Antibody mutations against RlpA

The target is the endolytic peptidoglycan transglycosylase RlpA from Pseudomonadota: MHWTGWLASGLALTCGIASADAATQGPKRFSGIAAFYDTNYAGRTASGERYDPNKFTAAHRTLPFGTRLRVVDTRTKRSVVVVINDRGPFTKGRVIDLSLAAAKALRMTTRGLIKVTAIEQPAAFTTAAKPQAR

Starting antibody Fv, with its heavy chain (HC) and light chain (LC) each numbered sequentially: VH: DVQLKQSGPGLVQPSQSLSITCTVSGFSLTSASIHWVRQSPGKGLEWLGVIFGVGEKIYNAAFISRLTISKDNSKSQVFFKMNSLQANDTGIYYCGRDGNNGNIDYWGQGTSVTVSS VL: DIQMTQTTSSLSASLGDRVTISCRASQDILNALNWYQQKPDGTVKLLIYYTDDLHSGVPSRFSGSGSGTDYSLTISNLEQEDIATYFCQQGASTIRTFGGGTKLEIK

Structure prediction before any mutation:
């Protein structure tokens, strides 16, 4: 057992020292401060798409474009699924910038900065192209 | 260079409307949010509202019934209109650009407004 | 609304002094604390953003610190041009709020 090299505490052996379970294959998650786009950048995100304030998208410093994240407000427990199509934020402590639609879905636009946990979602085919005529 | 230049009347009679135009240069209004802040003798600096690059607005609840912020992106102009001015609305009114860290990174020169009694 | 408090409304100091101006928020503002200088002519400039980052062109004698609810601005080696009123402002909420200001006079 890899994680038993140094061992955890008591019922703590039941340890959520799930750090040993830091099997790198679990769903990636991170926490930090989220903001939202309060501006329309020069029309295009870092992925080359036009920024659309009505789509559920986000900026992240390093995650691949097309990555799906469930972003959970740690205070209200509201969540939204966004697709990474942009780079940033570069301010320390900020981990994600949400599109305006995503921020509205979290009801955070008046509050401004919120604390979130973001959880990588499987690459699902439910991101299929928008139906034509609808 | 980023600049915000303000125009508008300095003297206003009670119950009249105040209109200020903030003309910007060195950046596009489609790419930036513009805040309005006033300074009054008794209350210091007071945030009034913001217009986003996408055109949506958030107002200070104390002013929402009499304040309208709008813009013309093609003219690089933001418009501030506040109705029903009273003596305690006397002060200096500023527009300013959102700096993306919750700050206002460049300020207009201010418009001094006196509401005569 | 998040209340911002600067308990010192005015401050007198000598050229070359080091001064510290305090600012307190009514709740955690997640380091989104900004400092502004207002000159006597009414000109307002950003000095420090996000607690401790200097805005472009600001002399390095200005510095910021703090976290949570408690923040400060420090001016080292005070110069004549530093005669101004200094305001803190929280940017954690879309509704910005400002401290009452600290007027700095040099004597």
């Amino acid at each position: 057992m890899h994680w038993t090299g140094w061992l955890a505490s008591g019922l703590a052996l039941t340890c959520g020292i799930a750090s040993a379970d830091a099997a790198t294959q679990g769903p990636k998650r991170f926490s930090g401060i989220a903001a939202f786009y309060d501006t329309n950048y020069a029309g295009r995100t870092a992925s080359g798409e036009r920024y659309d304030p009505n789509k559920f998208t986000a900026a992240h410093r390093t995650l691949p474009f097309g990555t799906r994240l469930r972003v959970v407000d740690t205070r209200t427990k509201r969540s939204v699924v966004v697709v990474i199509n942009d780079r940033g934020p570069f301010t320390k402590g900020r981990v994600i910038d949400l599109s305006l639609a995503a921020a509205k879905a979290l009801r955070m636009t008046t509050r401004g900065l919120i604390k979130v946990t973001a959880i990588e979602q499987p690459a699902a085919f439910t991101t299929a192209a928008k139906p034509q005529a609808r | 260079d980023v600049q915000l230049k303000q125009s508008g009347p300095g003297l206003v009679q009670p119950s009249q409307s105040l209109s200020i135009t903030c003309t910007v240069s060195g950046f596009s209004l489609t790419s930036a949010s513009i805040h309005w802040v006033r300074q009054s003798p008794g209350k210091g600096l007071e945030w009034l509202g913001v217009i986003f690059g996408v055109g949506e607005k958030i107002y200070n609840a104390a002013f929402i019934s009499r304040l309208t912020i709008s813009k013309d992106n093609s003219k690089s102009q933001v418009f501030f209109k506040m109705n029903s001015l009273q003596a305690n609305d006397t002060g200096i009114y500023y527009c300013g650009r959102d700096g993306n860290n919750g700050n206002i990174d460049y300020w207009g020169q201010g418009t001094s407004v006196t509401v005569s009694s | 609304d998040i209340q911002m408090t600067q308990t010192t409304s005015s401050l007198s100091a000598s050229l070359g002094d080091r001064v510290t101006i305090s600012c307190r928020a009514s709740q955690d503002i997640l380091n989104a604390l900004n400092w502004y200088q207002q000159k006597p002519d009414g000109t307002v400039k950003l000095l420090i953003y996000y607690t401790d980052d200097l805005h472009s062109g600001v002399p390095s004698r200005f510095s910021g610190s703090g976290s949570g609810t408690d923040y400060s601005l420090t001016i080292s080696n005070l110069e004549q041009e530093d005669i101004a009123t200094y305001f803190c402002q929280q940017g954690a909420s879309t509704i910005r709020t400002f401290g009452g200001g600290t007027k700095l006079e040099i004597k």

All structures and binding effects here are computed, and only experiments could confirm them.

1. Problem: Is the HC D98E + LC L30I variant predicted to hold the target more tightly? Solution: Seemingly not; its modelled grip is far looser than the starting design's. HC Asp98, in CDR-H3, has no stable target contact, while LC Leu30, in CDR-L1, rests against target Ile33 and Leu113. The variant has no reliable pose. Isoleucine branches nearer the backbone and may fit this hydrophobic patch poorly, but the longer acid could equally be responsible. The start remains the working design.

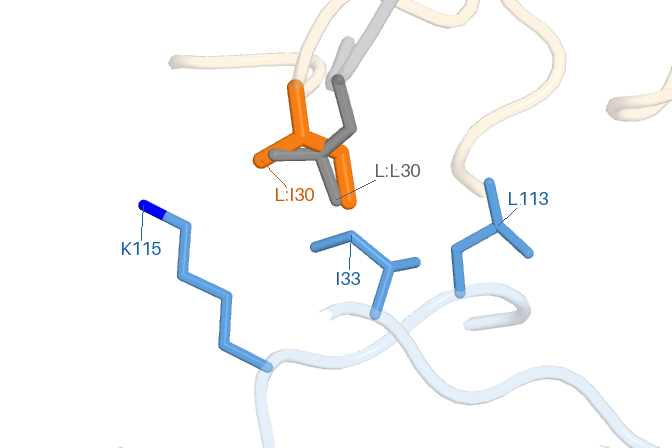
LC L30I beside target Ile33, Leu113 and Lys115, with the old side chain gray, the new one orange and target residues blue. Only one of the repeated predictions is pictured each time, with dashes for its possible hydrogen bonds; a bond that most other predictions lack is treated as absent in the text.

2. Problem: Would you expect HC S33N + HC D98L to loosen the binder's hold? Solution: Yes, the predicted hold loosens greatly. HC Ser33, in CDR-H1, only grazes target Asp38 and Thr39, and the variant cannot be placed with confidence. Asparagine may need more room than serine has, or losing the charge of HC Asp98 may unsettle CDR-H3. Neither mutation is kept.

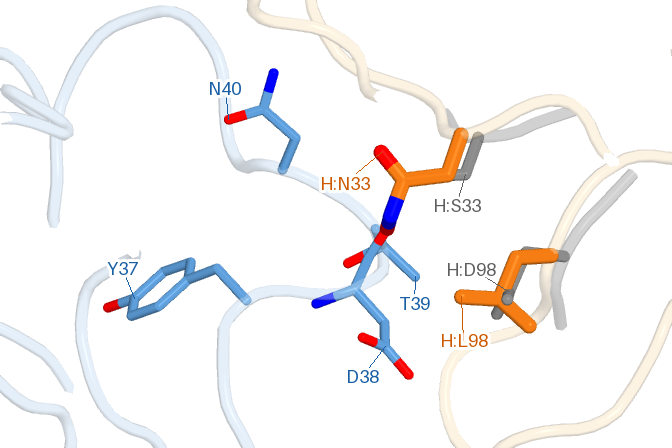
HC S33N + HC D98L with target Tyr37, Asp38, Thr39 and Asn40.

3. Problem: What does HC V54I + LC A92L do to the modelled strength of the complex? Solution: It weakens it sharply in the prediction, leaving no dependable pose. In the working design, HC Val54 in CDR-H2 lies against target Pro53, and LC Ala92 in CDR-L3 forms a backbone-to-backbone hydrogen bond with target Leu113. Such a bond requires a close approach, which added bulk might obstruct. Both side chains grow, so the cause is uncertain, and both mutations are dropped.

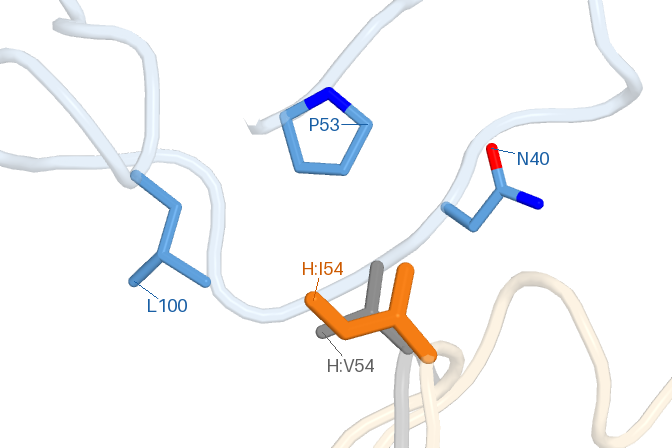
HC V54I, overlaid on the working design's pose, with target Asn40, Pro53 and Leu100.

4. Problem: Would HC A32P + LC T94F be expected to disrupt binding? Solution: Yes, predicted binding is badly disrupted. HC Ala32 just brushes target Thr39. LC Thr94 does more, hydrogen-bonding to the backbone of target Thr109 and Thr110 and nestling against Thr110. No convincing pose emerges for the variant. Phenylalanine replaces a small hydroxyl-bearing side chain with a bulky ring, and proline may distort CDR-H1; either could explain the loss. The working design stands.

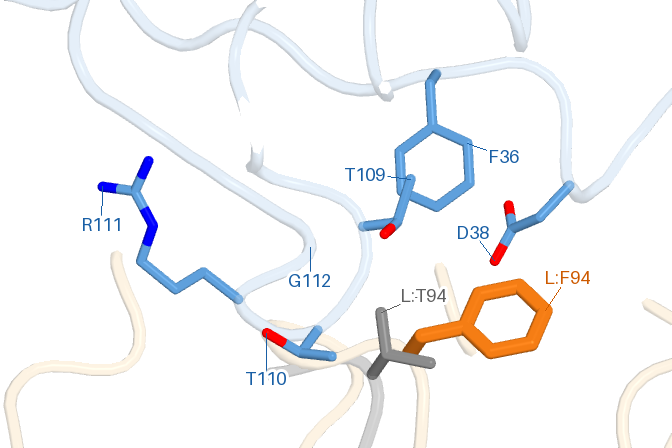
LC T94F with target Phe36, Asp38, Thr109, Thr110, Arg111 and Gly112.

5. Problem: In brief, what is the expected effect of HC V54Y on binding? Solution: It is expected to diminish binding. HC Tyr54 trades valine's contact with target Pro53 for one with target Leu100, and LC Thr94 gains a hydrogen bond to the target Thr110 backbone. These contacts do not account for the decline, though the large ring may suit this spot less well than compact valine. Valine stays.

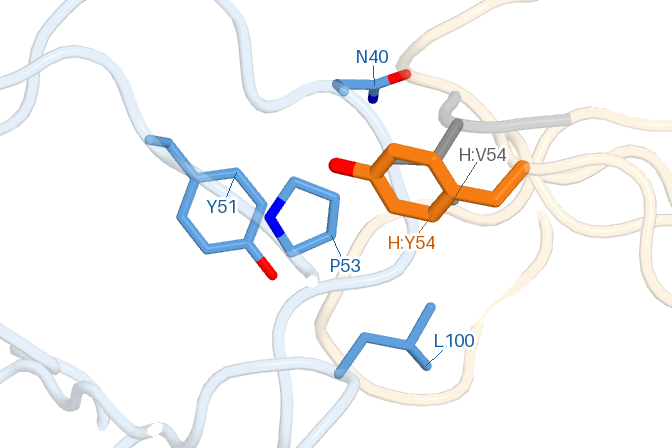
HC V54Y with target Asn40, Tyr51, Pro53 and Leu100.

6. Problem: Does HC G53M + LC G91I weaken or strengthen the predicted grip? Solution: It weakens the predicted grip severely. HC Gly53 skims target Asp38 and Thr39, and LC Gly91 skims target Leu113. With both replaced, the pose becomes uncertain. A lightly touching glycine need not mark an empty pocket: it may allow a tight approach or a backbone turn that larger residues cannot. Both glycines are retained.

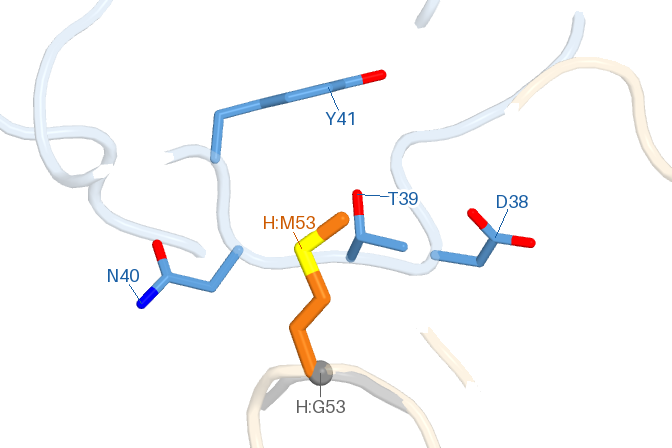
HC G53M, overlaid on the working design's pose, with target Asp38, Thr39, Asn40 and Tyr41.

7. Problem: Does the HC G102R + LC L30F variant hold the target more tightly in the model? Solution: Seemingly yes; the predicted hold improves. HC Gly102 in CDR-H3 has no lasting contact, whereas arginine lies against target Gly112 and Leu113. LC Phe30 keeps leucine's contacts with target Ile33 and Leu113 and also reaches Lys115. Elsewhere, HC Val54 leaves target Pro53 for Asp38 and Thr39, making a backbone hydrogen bond with Asp38, while HC Asn100 loses its backbone hydrogen bond to target Arg94. Fuller coverage around target Leu113 plausibly helps, although neither mutation can be credited alone. The pair enters the working design.

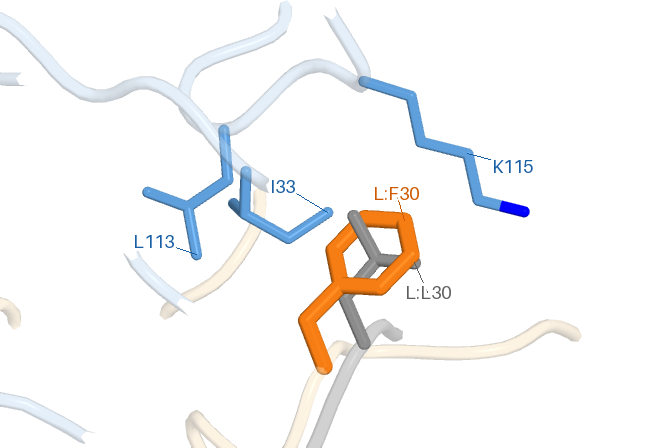
LC L30F with target Ile33, Leu113 and Lys115.

8. Problem: Would you expect HC A32E + HC F52A to loosen the hold? Solution: Yes, the computed hold is much looser, with no trustworthy pose. HC Phe52, in CDR-H2, presses against target Phe36 and Asp38, a surface alanine is probably too short to cover. Glutamate at HC 32, where alanine grazes target Thr39, might also be repelled by nearby target Asp38. The pair is discarded.

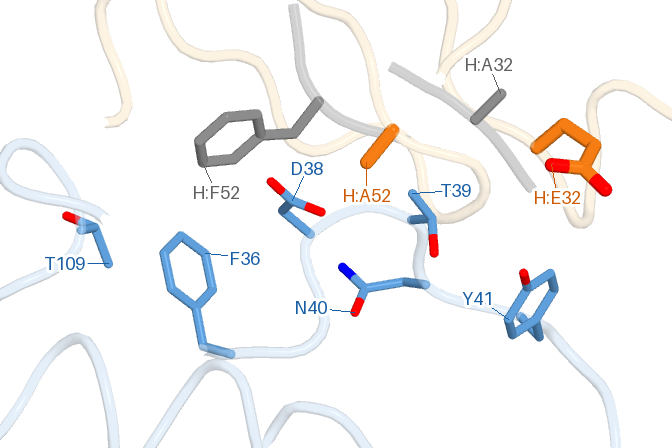
HC A32E + HC F52A with target Phe36, Asp38, Thr39, Asn40, Tyr41 and Thr109.

9. Problem: What does HC F52N + HC I58L do to the predicted strength of the complex? Solution: It greatly weakens the modelled complex, which has no well-defined pose. Small, polar asparagine removes the ring that meets target Phe36 and Asp38, and leucine reshapes the CDR-H2 side chain that touches target Thr110. Losing the ring is a cause shared with round 8, but both rounds carry a second mutation. The working design is unchanged.

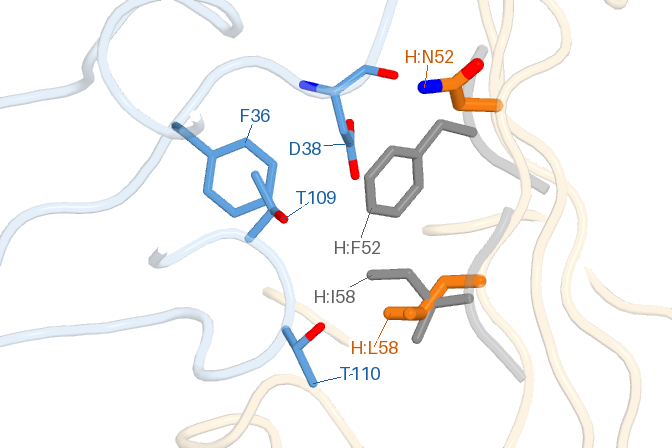
HC F52N + HC I58L, overlaid on the working design's pose, with target Phe36, Asp38, Thr109 and Thr110.

10. Problem: Would HC F52W + LC T94S be predicted to disrupt binding? Solution: No, it enhances predicted binding. HC Trp52 still covers target Phe36 and Asp38 and now extends to Thr109. LC Ser94 preserves the hydrogen bond to the target Thr109 backbone, along with the backbone pairing and packing at Thr110, but gives up threonine's additional bond to the Thr110 backbone. HC Ser33 loses a hydrogen bond to target Asp38, and HC Asp98 no longer sits close to that like charge. The broader ring and reduced repulsion may outweigh the lost bonds, though the mutations' shares are unknown. Both are carried forward.

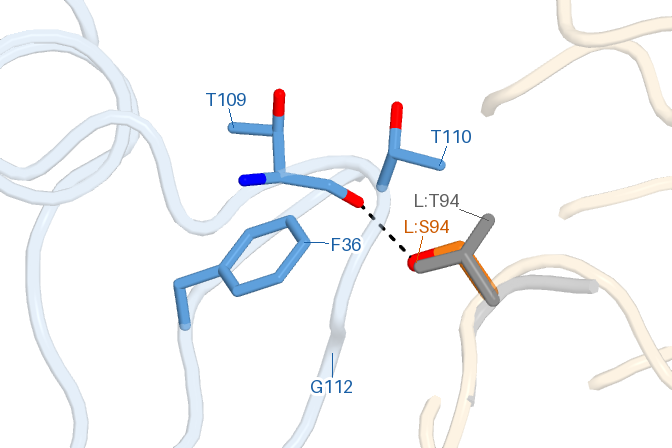
LC T94S with target Phe36, Thr109, Thr110 and Gly112.

11. Problem: Briefly, what is the expected effect of LC A92V + LC I95L on binding? Solution: It is expected to diminish binding greatly. LC Ala92 pairs its backbone with target Leu113, and LC Ile95 leans on target Thr110; the variant finds no credible pose. Although both swaps look conservative, CDR-L3 may fit this target loop too closely to accept extra bulk or shifted branching. Neither is adopted.

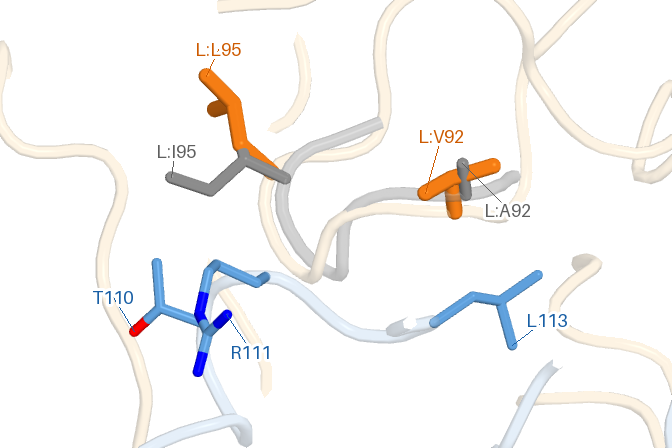
LC A92V + LC I95L with target Thr110, Arg111 and Leu113.

12. Problem: Does LC F30G + LC A92F weaken or strengthen the modelled grip? Solution: It weakens the modelled grip drastically, and the pose is unresolved. Glycine removes the ring covering target Ile33, Leu113 and Lys115, while phenylalanine adds one where LC Ala92 bonds to the target Leu113 backbone. Lost packing, crowding or both may be at work. The working design keeps its residues.

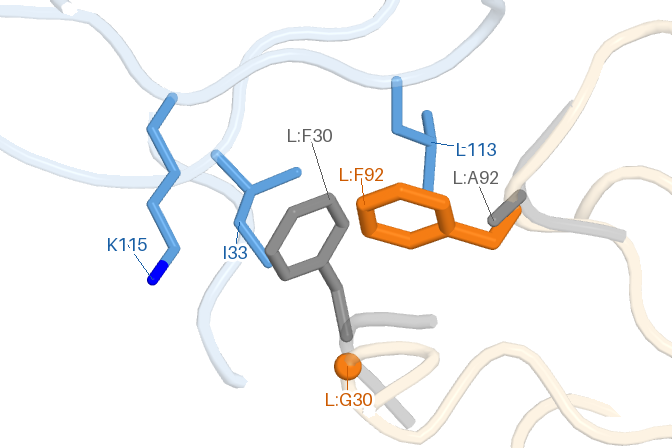
LC F30G + LC A92F with target Ile33, Leu113 and Lys115.

13. Problem: Is the LC Y50T variant predicted to hold the target more tightly? Solution: Seemingly yes; its computed hold is tighter. At this CDR-L2 position, tyrosine and threonine both rest against target Thr91, so the contacts do not explain the gain. Perhaps the smaller side chain fits beside that loop more easily. As the only mutation, it earns the credit and joins the working design.

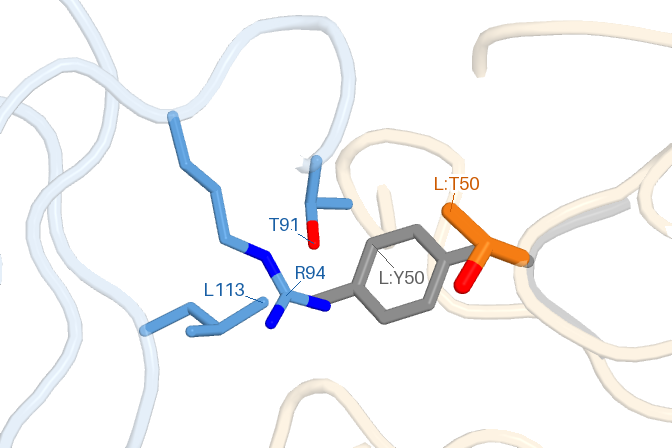
LC Y50T with target Thr91, Arg94 and Leu113.

14. Problem: Would you expect LC F30Y to loosen the hold? Solution: No, the predicted hold is about the same. LC Tyr30 covers target Ile33, Leu113 and Lys115 just as phenylalanine does. The ring appears to do the work, with the hydroxyl adding little, and phenylalanine remains.

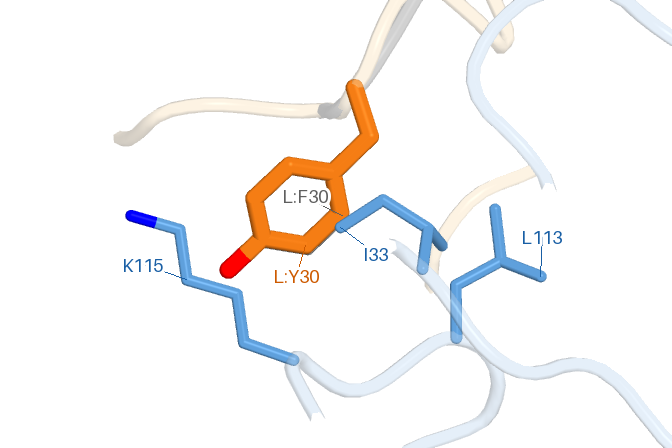
LC F30Y with target Ile33, Leu113 and Lys115.

15. Problem: What does LC A92M + LC S94L do to the computed strength of the complex? Solution: It weakens it heavily in the prediction, leaving no reliable pose. LC Ala92 and Ser94 hydrogen-bond to the target backbone at Leu113 and at Thr109 and Thr110, respectively. Both replacements add bulk, and leucine lacks serine's hydroxyl, so this close fit is probably disturbed. The pair is set aside.

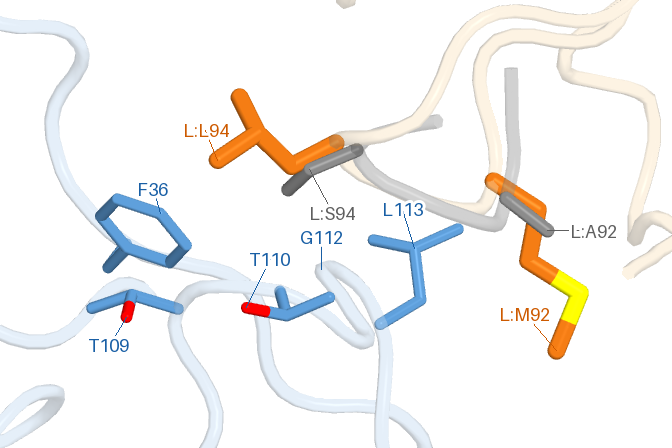
LC A92M + LC S94L with target Phe36, Thr109, Thr110, Gly112 and Leu113.

The best design overall comes from round 13 and carries HC F52W + HC G102R + LC L30F + LC Y50T + LC T94S. It has a confidently modelled interface and is predicted to bind far better than the start.

Final sequence: VH: DVQLKQSGPGLVQPSQSLSITCTVSGFSLTSASIHWVRQSPGKGLEWLGVIWGVGEKIYNAAFISRLTISKDNSKSQVFFKMNSLQANDTGIYYCGRDGNNRNIDYWGQGTSVTVSS VL: DIQMTQTTSSLSASLGDRVTISCRASQDIFNALNWYQQKPDGTVKLLIYTTDDLHSGVPSRFSGSGSGTDYSLTISNLEQEDIATYFCQQGASSIRTFGGGTKLEIK

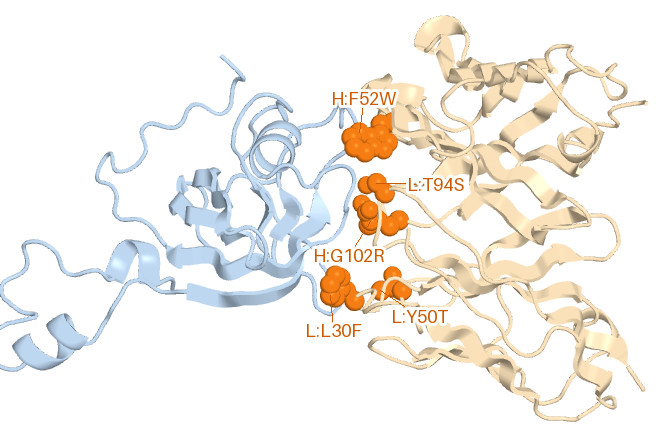
The final complex, with the target pale blue, the binder pale orange and side chains that differ from the start shown as orange spheres.

For this target, the predictions favor large side chains over exposed packing surfaces: tryptophan at HC 52 against target Phe36, Asp38 and Thr109, phenylalanine or tyrosine at LC 30 against target Ile33, Leu113 and Lys115, and arginine at HC 102 against target Leu113. The tryptophan, phenylalanine and arginine each arrive in a pair, so their individual contributions are inferred. Beside target Thr91, threonine at LC 50 is favored over tyrosine.

Where backbones meet, the predictions favor compact residues. LC Ala92, Ser93 and Ser94 bond to target Leu113, Thr110 and Thr109, supported by LC Ile95 against Thr110. HC Gly53 and Val54 bond to target Asp38, and HC Thr30 to target Asn40. The model also retains salt bridges from HC Glu56 to target Lys104 and from LC Asp52 to target Lys92, though no round tests these acids.

The predictions argue against tyrosine at HC 54. Less certainly, because the evidence comes from paired mutations, they argue against enlarging LC 92, placing bulky hydrophobic residues at LC 94, replacing HC Gly53 or LC Gly91, and removing the rings at HC 52 or LC 30.